Researcher: The target is a CENP-V/GFA domain-containing protein from Hyphomicrobiales: MNGEKLHTGSCRCGLIGAEARADPILCSYCHCRDCRKQTGAPVMAFVGFREGDLAWLGQPQTWRSGGVERSFCGNCGSQIGYRDDQLPGEVYLSLGFMDAPENYPPTLHAFESRRLPFLHLDDDLPRYAGFSIGR

The starting nanobody, numbered sequentially, is: EVQLVESGGGLVQAGGSLRLSCAASGFTVSRKRMYWYRQAPGKEREWVAAIMPNGTLVYADSVKGRFTISRDNSKNTVYLQMNSLKPEDTAVYYCNVLIIYPSGDVYRYWGQGTQVTVSS

In silico complex, binder last:
Amino acid sequence: MNGEKLHTGSCRCGLIGAEARADPILCSYCHCRDCRKQTGAPVMAFVGFREGDLAWLGQPQTWRSGGVERSFCGNCGSQIGYRDDQLPGEVYLSLGFMDAPENYPPTLHAFESRRLPFLHLDDDLPRYAGFSIGR
Amino acid sequence: EVQLVESGGGLVQAGGSLRLSCAASGFTVSRKRMYWYRQAPGKEREWVAAIMPNGTLVYADSVKGRFTISRDNSKNTVYLQMNSLKPEDTAVYYCNVLIIYPSGDVYRYWGQGTQVTVSS
């Protein structure tokens, strides 16, 4: 019997899942206002993949605004993924969607200019006012 | 040792039924993410059904309403009840499990498969 190592995620109710054999292209914090409005949390963390590396279980619902598409589970409300027209071919999964989130420590802060002043993350990570342009 | 052994495949006429079994050892099926996949000749392996740790059942559109996944924790076994079988259901059927280890690593383990052949 052989085991295959995977990156996997699932929504809270289990109806939507994703998996990839390839490693993520980026793990990041995001402090932007839209992420706070979408999640209700003071900061978001993403695990980015090439779209072609993801295989889906079930189909998430989507909501689109201003060149951004967010996906979620229509049954339980879990926030699942993020796509941006400025980042073609990339899908950013919510860290909380990952089944083993401890494997995906963020490597940078995006939209640091929007960080809530009471949120203190004591790390040496690169911090960008907007997108991490050079990654 | 994680092991999965499928059984119950065979030859059946279109419109018939089969029940597949997946006997597990080396882990308990209770509260595990368990799947059935299938692979027809010349095609990629495709997902068919899943049972989630919380008991939620998920099906591919092509089998919804015809197939039922279930598990029996006392027998450490997962089942796939296949009704209203069609020739396009002909495939080798595999069960598998996702196991998340304390390290955080996630592994998928496959059984060896059981052949289902649906004649017209």

All structures and binding outcomes here are predictions, with nothing measured.

What does Y35I/G104Y/Y107D do to the nanobody?

Modeller: It is predicted to bind far worse, so the starting design remains the baseline. Originally, Tyr35 rests on the target's Leu57, the Gly104 backbone hydrogen-bonds to its Asn103, and Tyr107 lies along its Gly3, Glu4 and Lys5. The variant has no reliable pose. Replacing a broad ring with a short acid near the target's Glu4 may contribute.

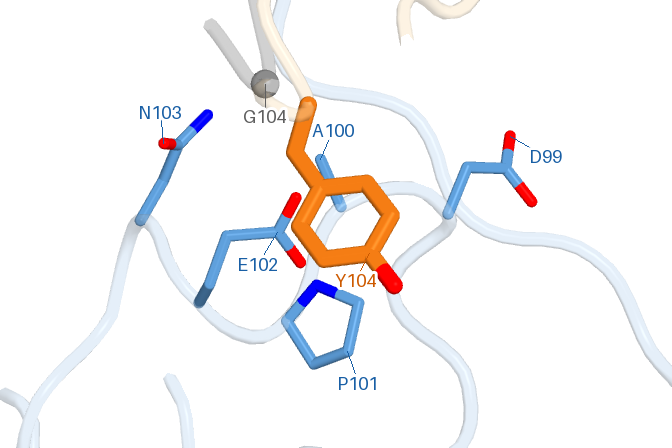
G104Y overlaid on the baseline pose near target Glu102 and Asn103, with the old side chain gray, the new orange and the target blue. Dashes in these pictures mark polar contacts in a single prediction; the text follows the consensus of the predictions, so the two can differ.

Researcher: What about R33K/Y35F/G104L?

Modeller: This is computed to be favorable and becomes the baseline. In CDR1, Lys33 keeps arginine's hydrogen bond to target Ser10 and salt bridge to Asp99, while Phe35 still meets Leu57. In CDR3, Leu104 retains the backbone bond and adds packing against target Glu102, and Leu98 gains contact with target Leu6. Extra packing plausibly helps, though no substitution is isolated.

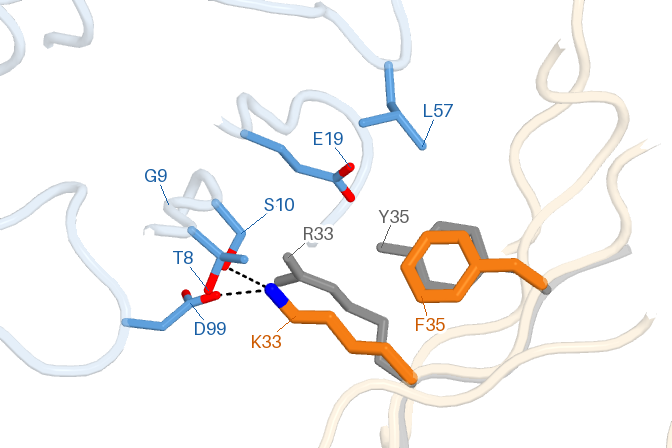
R33K/Y35F with target Ser10, Leu57 and Asp99.

Researcher: And K32Y/Y101T/D105E?

Modeller: The variant is superior by the score, so these carry forward too. Binder positions 32 and 101 make no consistent target contact before or after. Glu105, longer than aspartate but equally charged, preserves the packing and salt bridge with target Lys5. The contacts don't explain the gain.

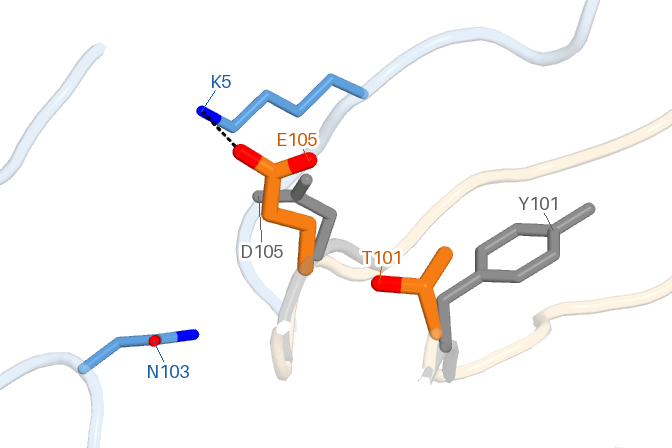
D105E/Y101T with target Lys5 and Asn103.

Researcher: How does Y107R/R108N/Y109P fare?

Modeller: It is predicted to bind much worse than the baseline. Arg108 pairs backbones with target Glu4 and forms a salt bridge with Glu19, while the flanking tyrosines cover the target's N-terminal segment. The variant loses both rings and the charge at 108, and proline restricts the backbone, which may explain why no dependable pose emerges.

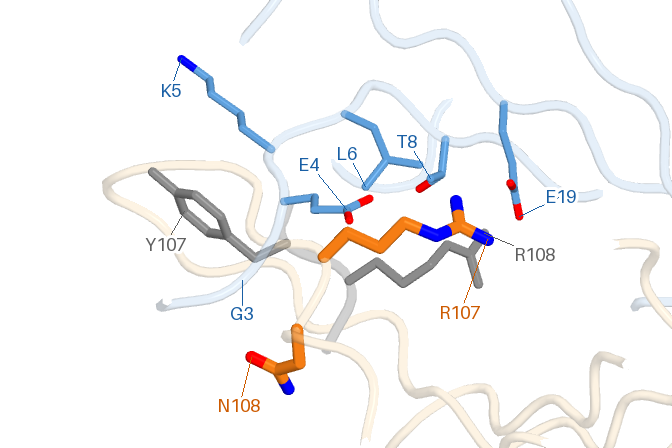
Y107R/R108N overlaid on the baseline pose beside target Glu4, Lys5 and Glu19.

Researcher: What happens with K33R/V106I/Y107A?

Modeller: The set is computed to be strongly unfavorable, and its placement is uncertain. Arg33 already reached target Ser10 and Asp99 in the starting design, so suspicion falls on CDR3. Isoleucine enlarges Val106, which fits against target Leu6 and Thr8, and alanine removes Tyr107's ring.

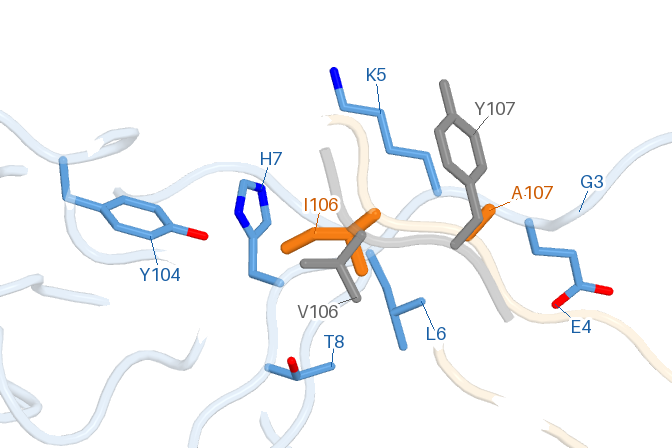
V106I/Y107A overlaid on the baseline pose along target Gly3 through Thr8.

Researcher: And L98N/I100Y/Y107H?

Modeller: That is far inferior by the score, with no trustworthy pose. In the baseline, Leu98 touches target Leu6 and Thr8, and Ile100 leans on target Asp99. Polar asparagine and bulky tyrosine may suit these spots poorly, but Tyr107 also gives way to a smaller ring.

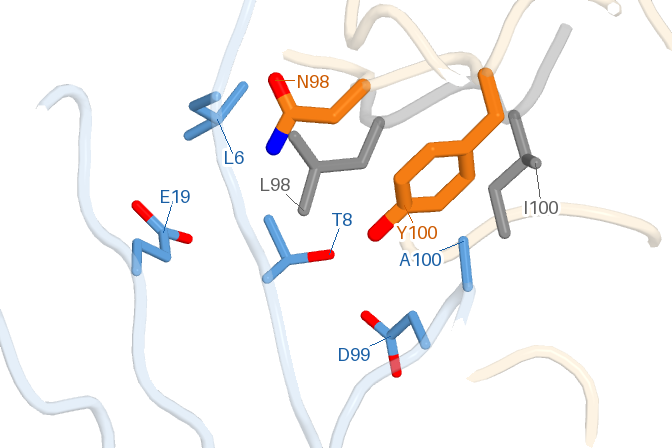
I100Y/L98N overlaid on the baseline pose near target Leu6, Thr8 and Asp99.

Researcher: What does K33R/F35Y/V58N give?

Modeller: It is predicted to bind far worse. Arg33 keeps lysine's bonds, but Tyr35 leaves target Leu57 and only grazes Ser10 and Gly14. In CDR2, Asn58 trades valine's contact with target Leu15 for packing and a backbone hydrogen bond at Cys13. The binder's Thr56 and Leu98 also lose some packing, and these losses may outweigh the new bond.

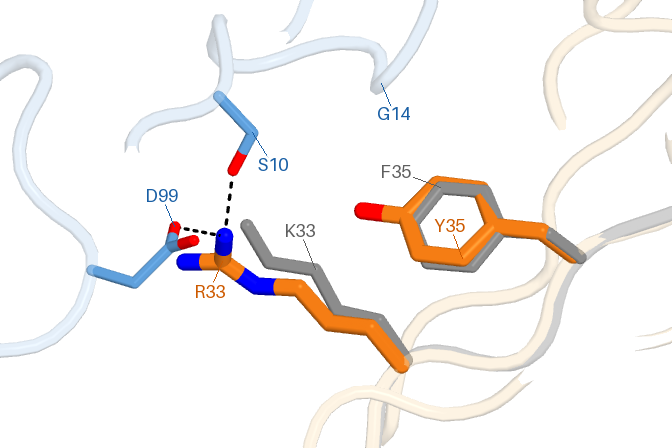
K33R/F35Y near target Ser10, Gly14 and Asp99, with the baseline overlaid on the new pose.

Researcher: How about V106I/Y107R/R108K?

Modeller: These are computed to be highly unfavorable, leaving no clear binding arrangement. Isoleucine and lysine are conservative, yet they alter the residues pairing with the backbone of target Leu6 and Glu4. Arginine at 107 also puts positive charge near target Lys5. Any of these could matter.

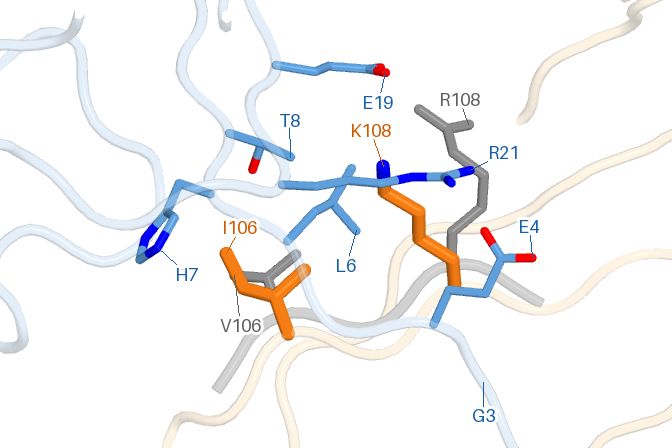
V106I/R108K overlaid on the baseline pose near target Leu6, Thr8 and Glu19.

Researcher: And L104G/Y107W/Y109G?

Modeller: By the score, it is greatly inferior. Gly104 keeps the bond to target Asn103 but loses Glu102. Trp107 touches target Met1 and Gly3, giving up Glu4 and Lys5. Gly109 scarcely reaches target Asn2, and framework Trp110 loses its hydrogen bond to target Glu4. The thinner CDR3 interface likely explains the drop.

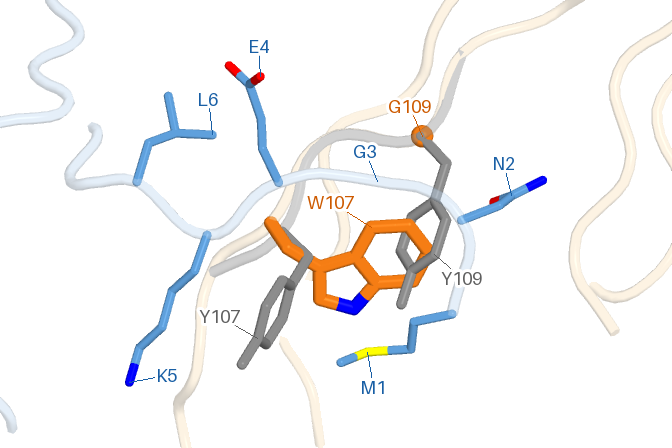
Y107W/Y109G along target Met1 through Leu6.

Researcher: What comes of T56D/V106K/Y109H?

Modeller: The variant is predicted to bind much worse and cannot be placed reliably. Thr56 hydrogen-bonds to the target's Cys13 backbone and sits against Gly14 and Leu15. Charges there and at Val106 may be costly to bury, while histidine offers less surface than Tyr109 to target Asn2 and Gly3.

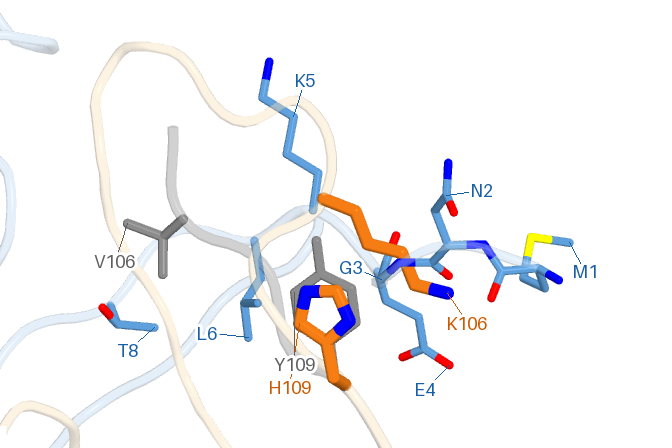
V106K/Y109H overlaid on the baseline pose near target Asn2, Gly3, Leu6 and Thr8.

Researcher: And T56V/I100R/L104M?

Modeller: The combination is computed to be very unfavorable. Arg100 gains a backbone hydrogen bond at target Asp99, packing on Ala100 and a salt bridge to Glu102, while Met104 keeps leucine's contacts. However, Val56 lacks threonine's hydroxyl and retains only target Leu15, and Leu98 and Val106 both stop packing against target Leu6. An added salt bridge apparently need not offset losses elsewhere.

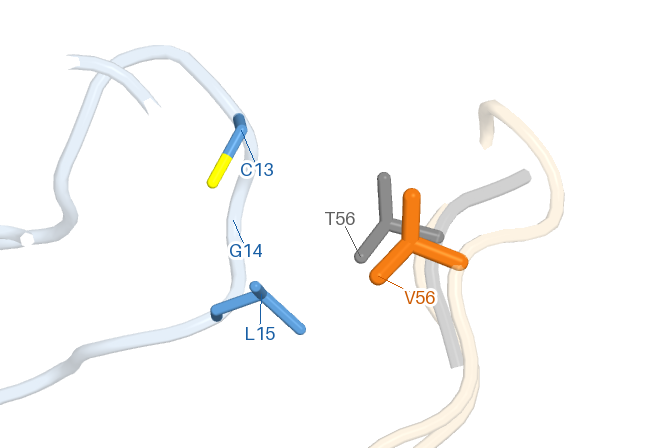
T56V with target Cys13, Gly14 and Leu15.

Researcher: What about T56G/L104E/V106P?

Modeller: It is far inferior by the score, without a credible pose. Glycine removes Thr56's side chain from the target's Cys13 loop, and Glu104 may repel target Glu102. Pro106 has no amide hydrogen, which probably disrupts backbone pairing with target Leu6.

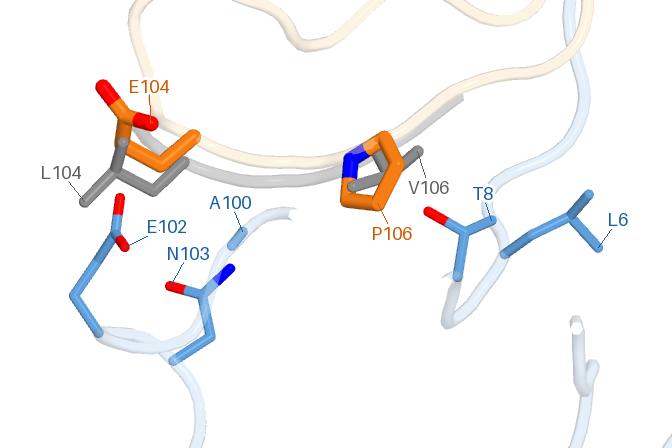
V106P/L104E overlaid near target Leu6, Thr8 and Glu102.

Researcher: How does K33Y/L104I/Y109F compare?

Modeller: It is predicted to bind far worse, and no pose is convincing. Tyr33 cannot replace lysine's salt bridge to target Asp99. That is a plausible cause, though Ile104 also changes the shape facing target Glu102, and Phe109 drops a hydroxyl near the target's N-terminus.

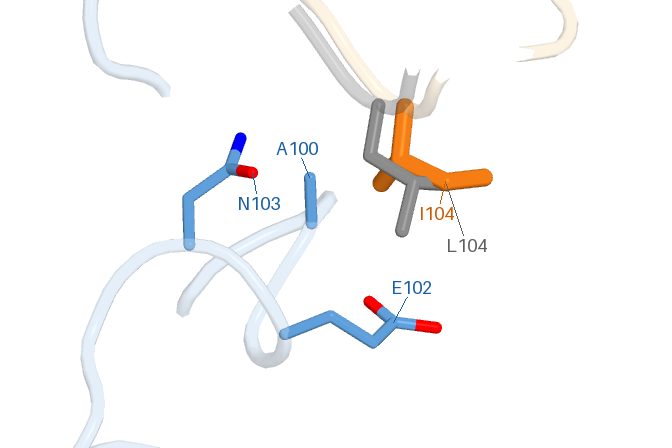
L104I near target Ala100, Glu102 and Asn103.

Researcher: And V29G/P53D/V58N?

Modeller: This set is predicted to bind better and becomes the baseline. Binder positions 29 and 53 have no lasting target contact either way. Asn58 exchanges target Leu15 for packing and a backbone hydrogen bond at Cys13, while Asn54 loses its own bond there. The pose shifts: Phe35 and framework Trp47 leave target Leu57 for Gly14, and Trp47 hydrogen-bonds to that backbone and touches Cys13. A closer grip on this loop may help, but V58N also appeared in a much poorer variant, so context seems to matter.

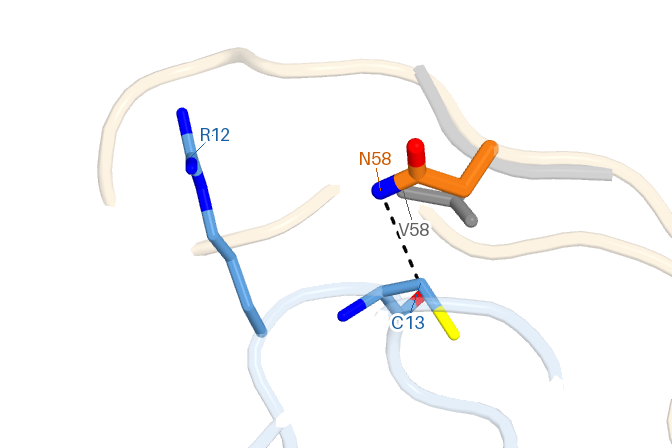
V58N beside target Arg12 and Cys13, with the previous baseline overlaid on the new pose.

Researcher: What does N58H/V106L/Y109K do?

Modeller: It is computed to be strongly unfavorable, with the pose unresolved. Histidine may not reproduce Asn58's bond to target Cys13, Leu106 may crowd target Thr8, and Lys109 removes the ring covering target Asn2 and Gly3.

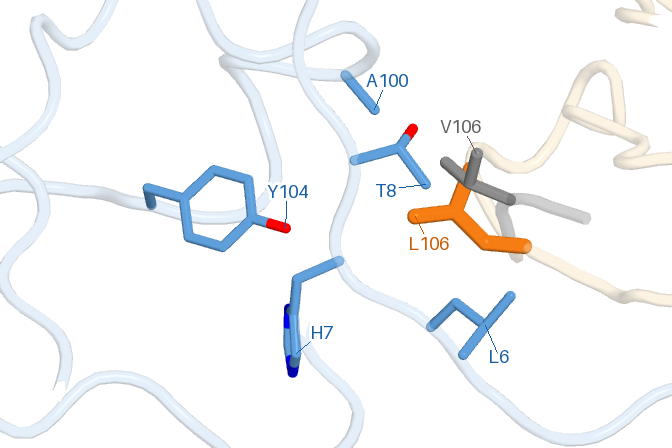
V106L near target Leu6, His7 and Thr8.

Researcher: And F35L/Y59F/Y107W?

Modeller: The result is much inferior by the score. Trp107 keeps tyrosine's contacts and adds target Met1, and position 59 stays off the interface. But Leu35 leaves target Gly14 and merely brushes Glu19 and Leu57. The pose moves, returning Trp47 from the target's Cys13 loop to Leu57. Binder Arg31 gains a bond to the target's Asp99 backbone, but binder Asp53 approaches that same acid. Lost loop contacts and repulsion could both contribute.

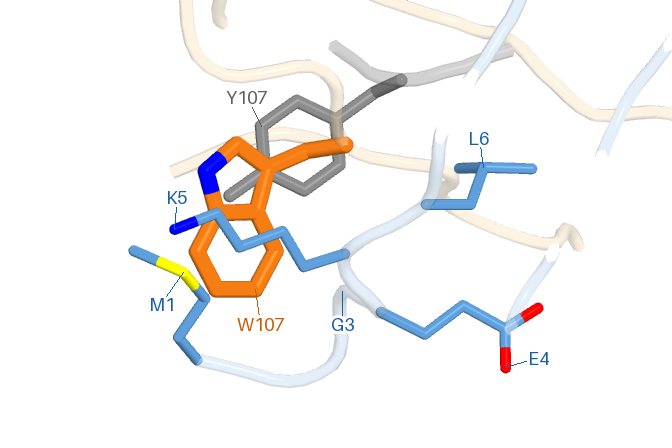
Y107W with target Met1, Gly3, Glu4 and Lys5.

Researcher: How about L98T/Y107D/R108K?

Modeller: It is predicted to bind far worse and finds no reliable pose. Threonine shortens Leu98's reach toward target Thr8 and Asp99, and aspartate removes Tyr107's ring. Lysine keeps Arg108's charge but may not match its contacts with target Glu19 and Leu57.

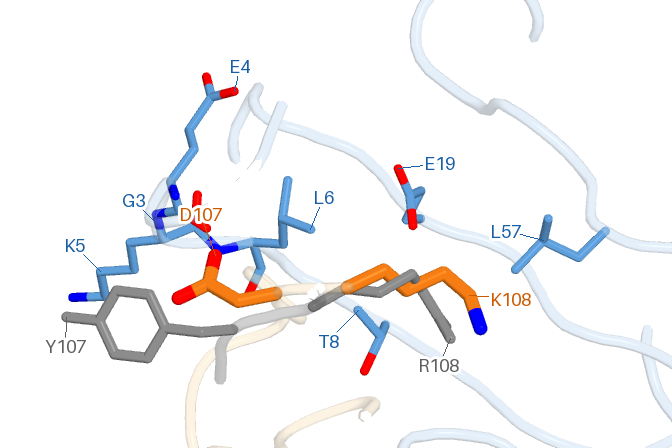
R108K/Y107D overlaid on the baseline pose near target Glu4, Lys5, Glu19 and Leu57.

Researcher: Which design is best overall?

Modeller: The one combining R33K/Y35F/G104L, K32Y/Y101T/D105E and V29G/P53D/V58N. It has a confidently modelled interface and is predicted to bind far better than the start: EVQLVESGGGLVQAGGSLRLSCAASGFTGSRYKMFWYRQAPGKEREWVAAIMDNGTLNYADSVKGRFTISRDNSKNTVYLQMNSLKPEDTAVYYCNVLIITPSLEVYRYWGQGTQVTVSS

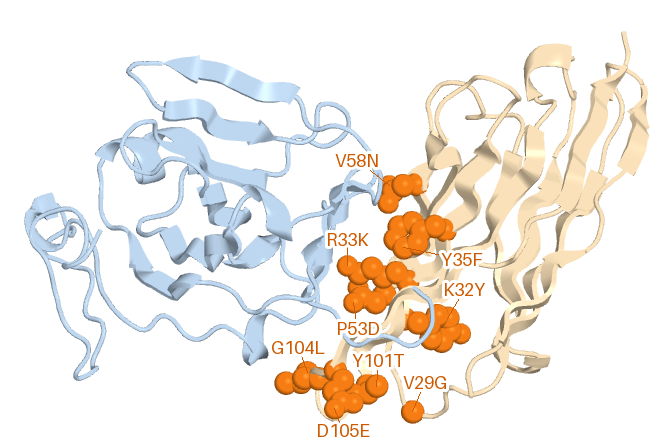
The final complex, target pale blue and binder pale orange, with side chains that differ from the start as orange spheres.

Researcher: What does this target want from a binder?

Modeller: The predictions favor a CDR3 lying along the target's N-terminal segment: compact Val106 pairing with the Leu6 backbone, tyrosines at 107 and 109 covering Asn2 through Lys5, Arg108 reaching Glu19, and an acid at 105 near Lys5. They also favor aliphatic Leu98, Ile100 and Leu104 against target Thr8, Asp99 and Glu102, and a positive residue at 33 opposite Asp99. At the target's Cys13 loop, binder Phe35, Trp47 and Met52 supply packing, with Trp47 and Asn58 bonding to its backbone.

Avoid replacing binder positions 106 through 109, removing Thr56's hydroxyl, or trading established packing for an extra polar bond. Every variant changing those positions is predicted to bind much worse, though substitutions always come in groups, so individual blame remains an inference.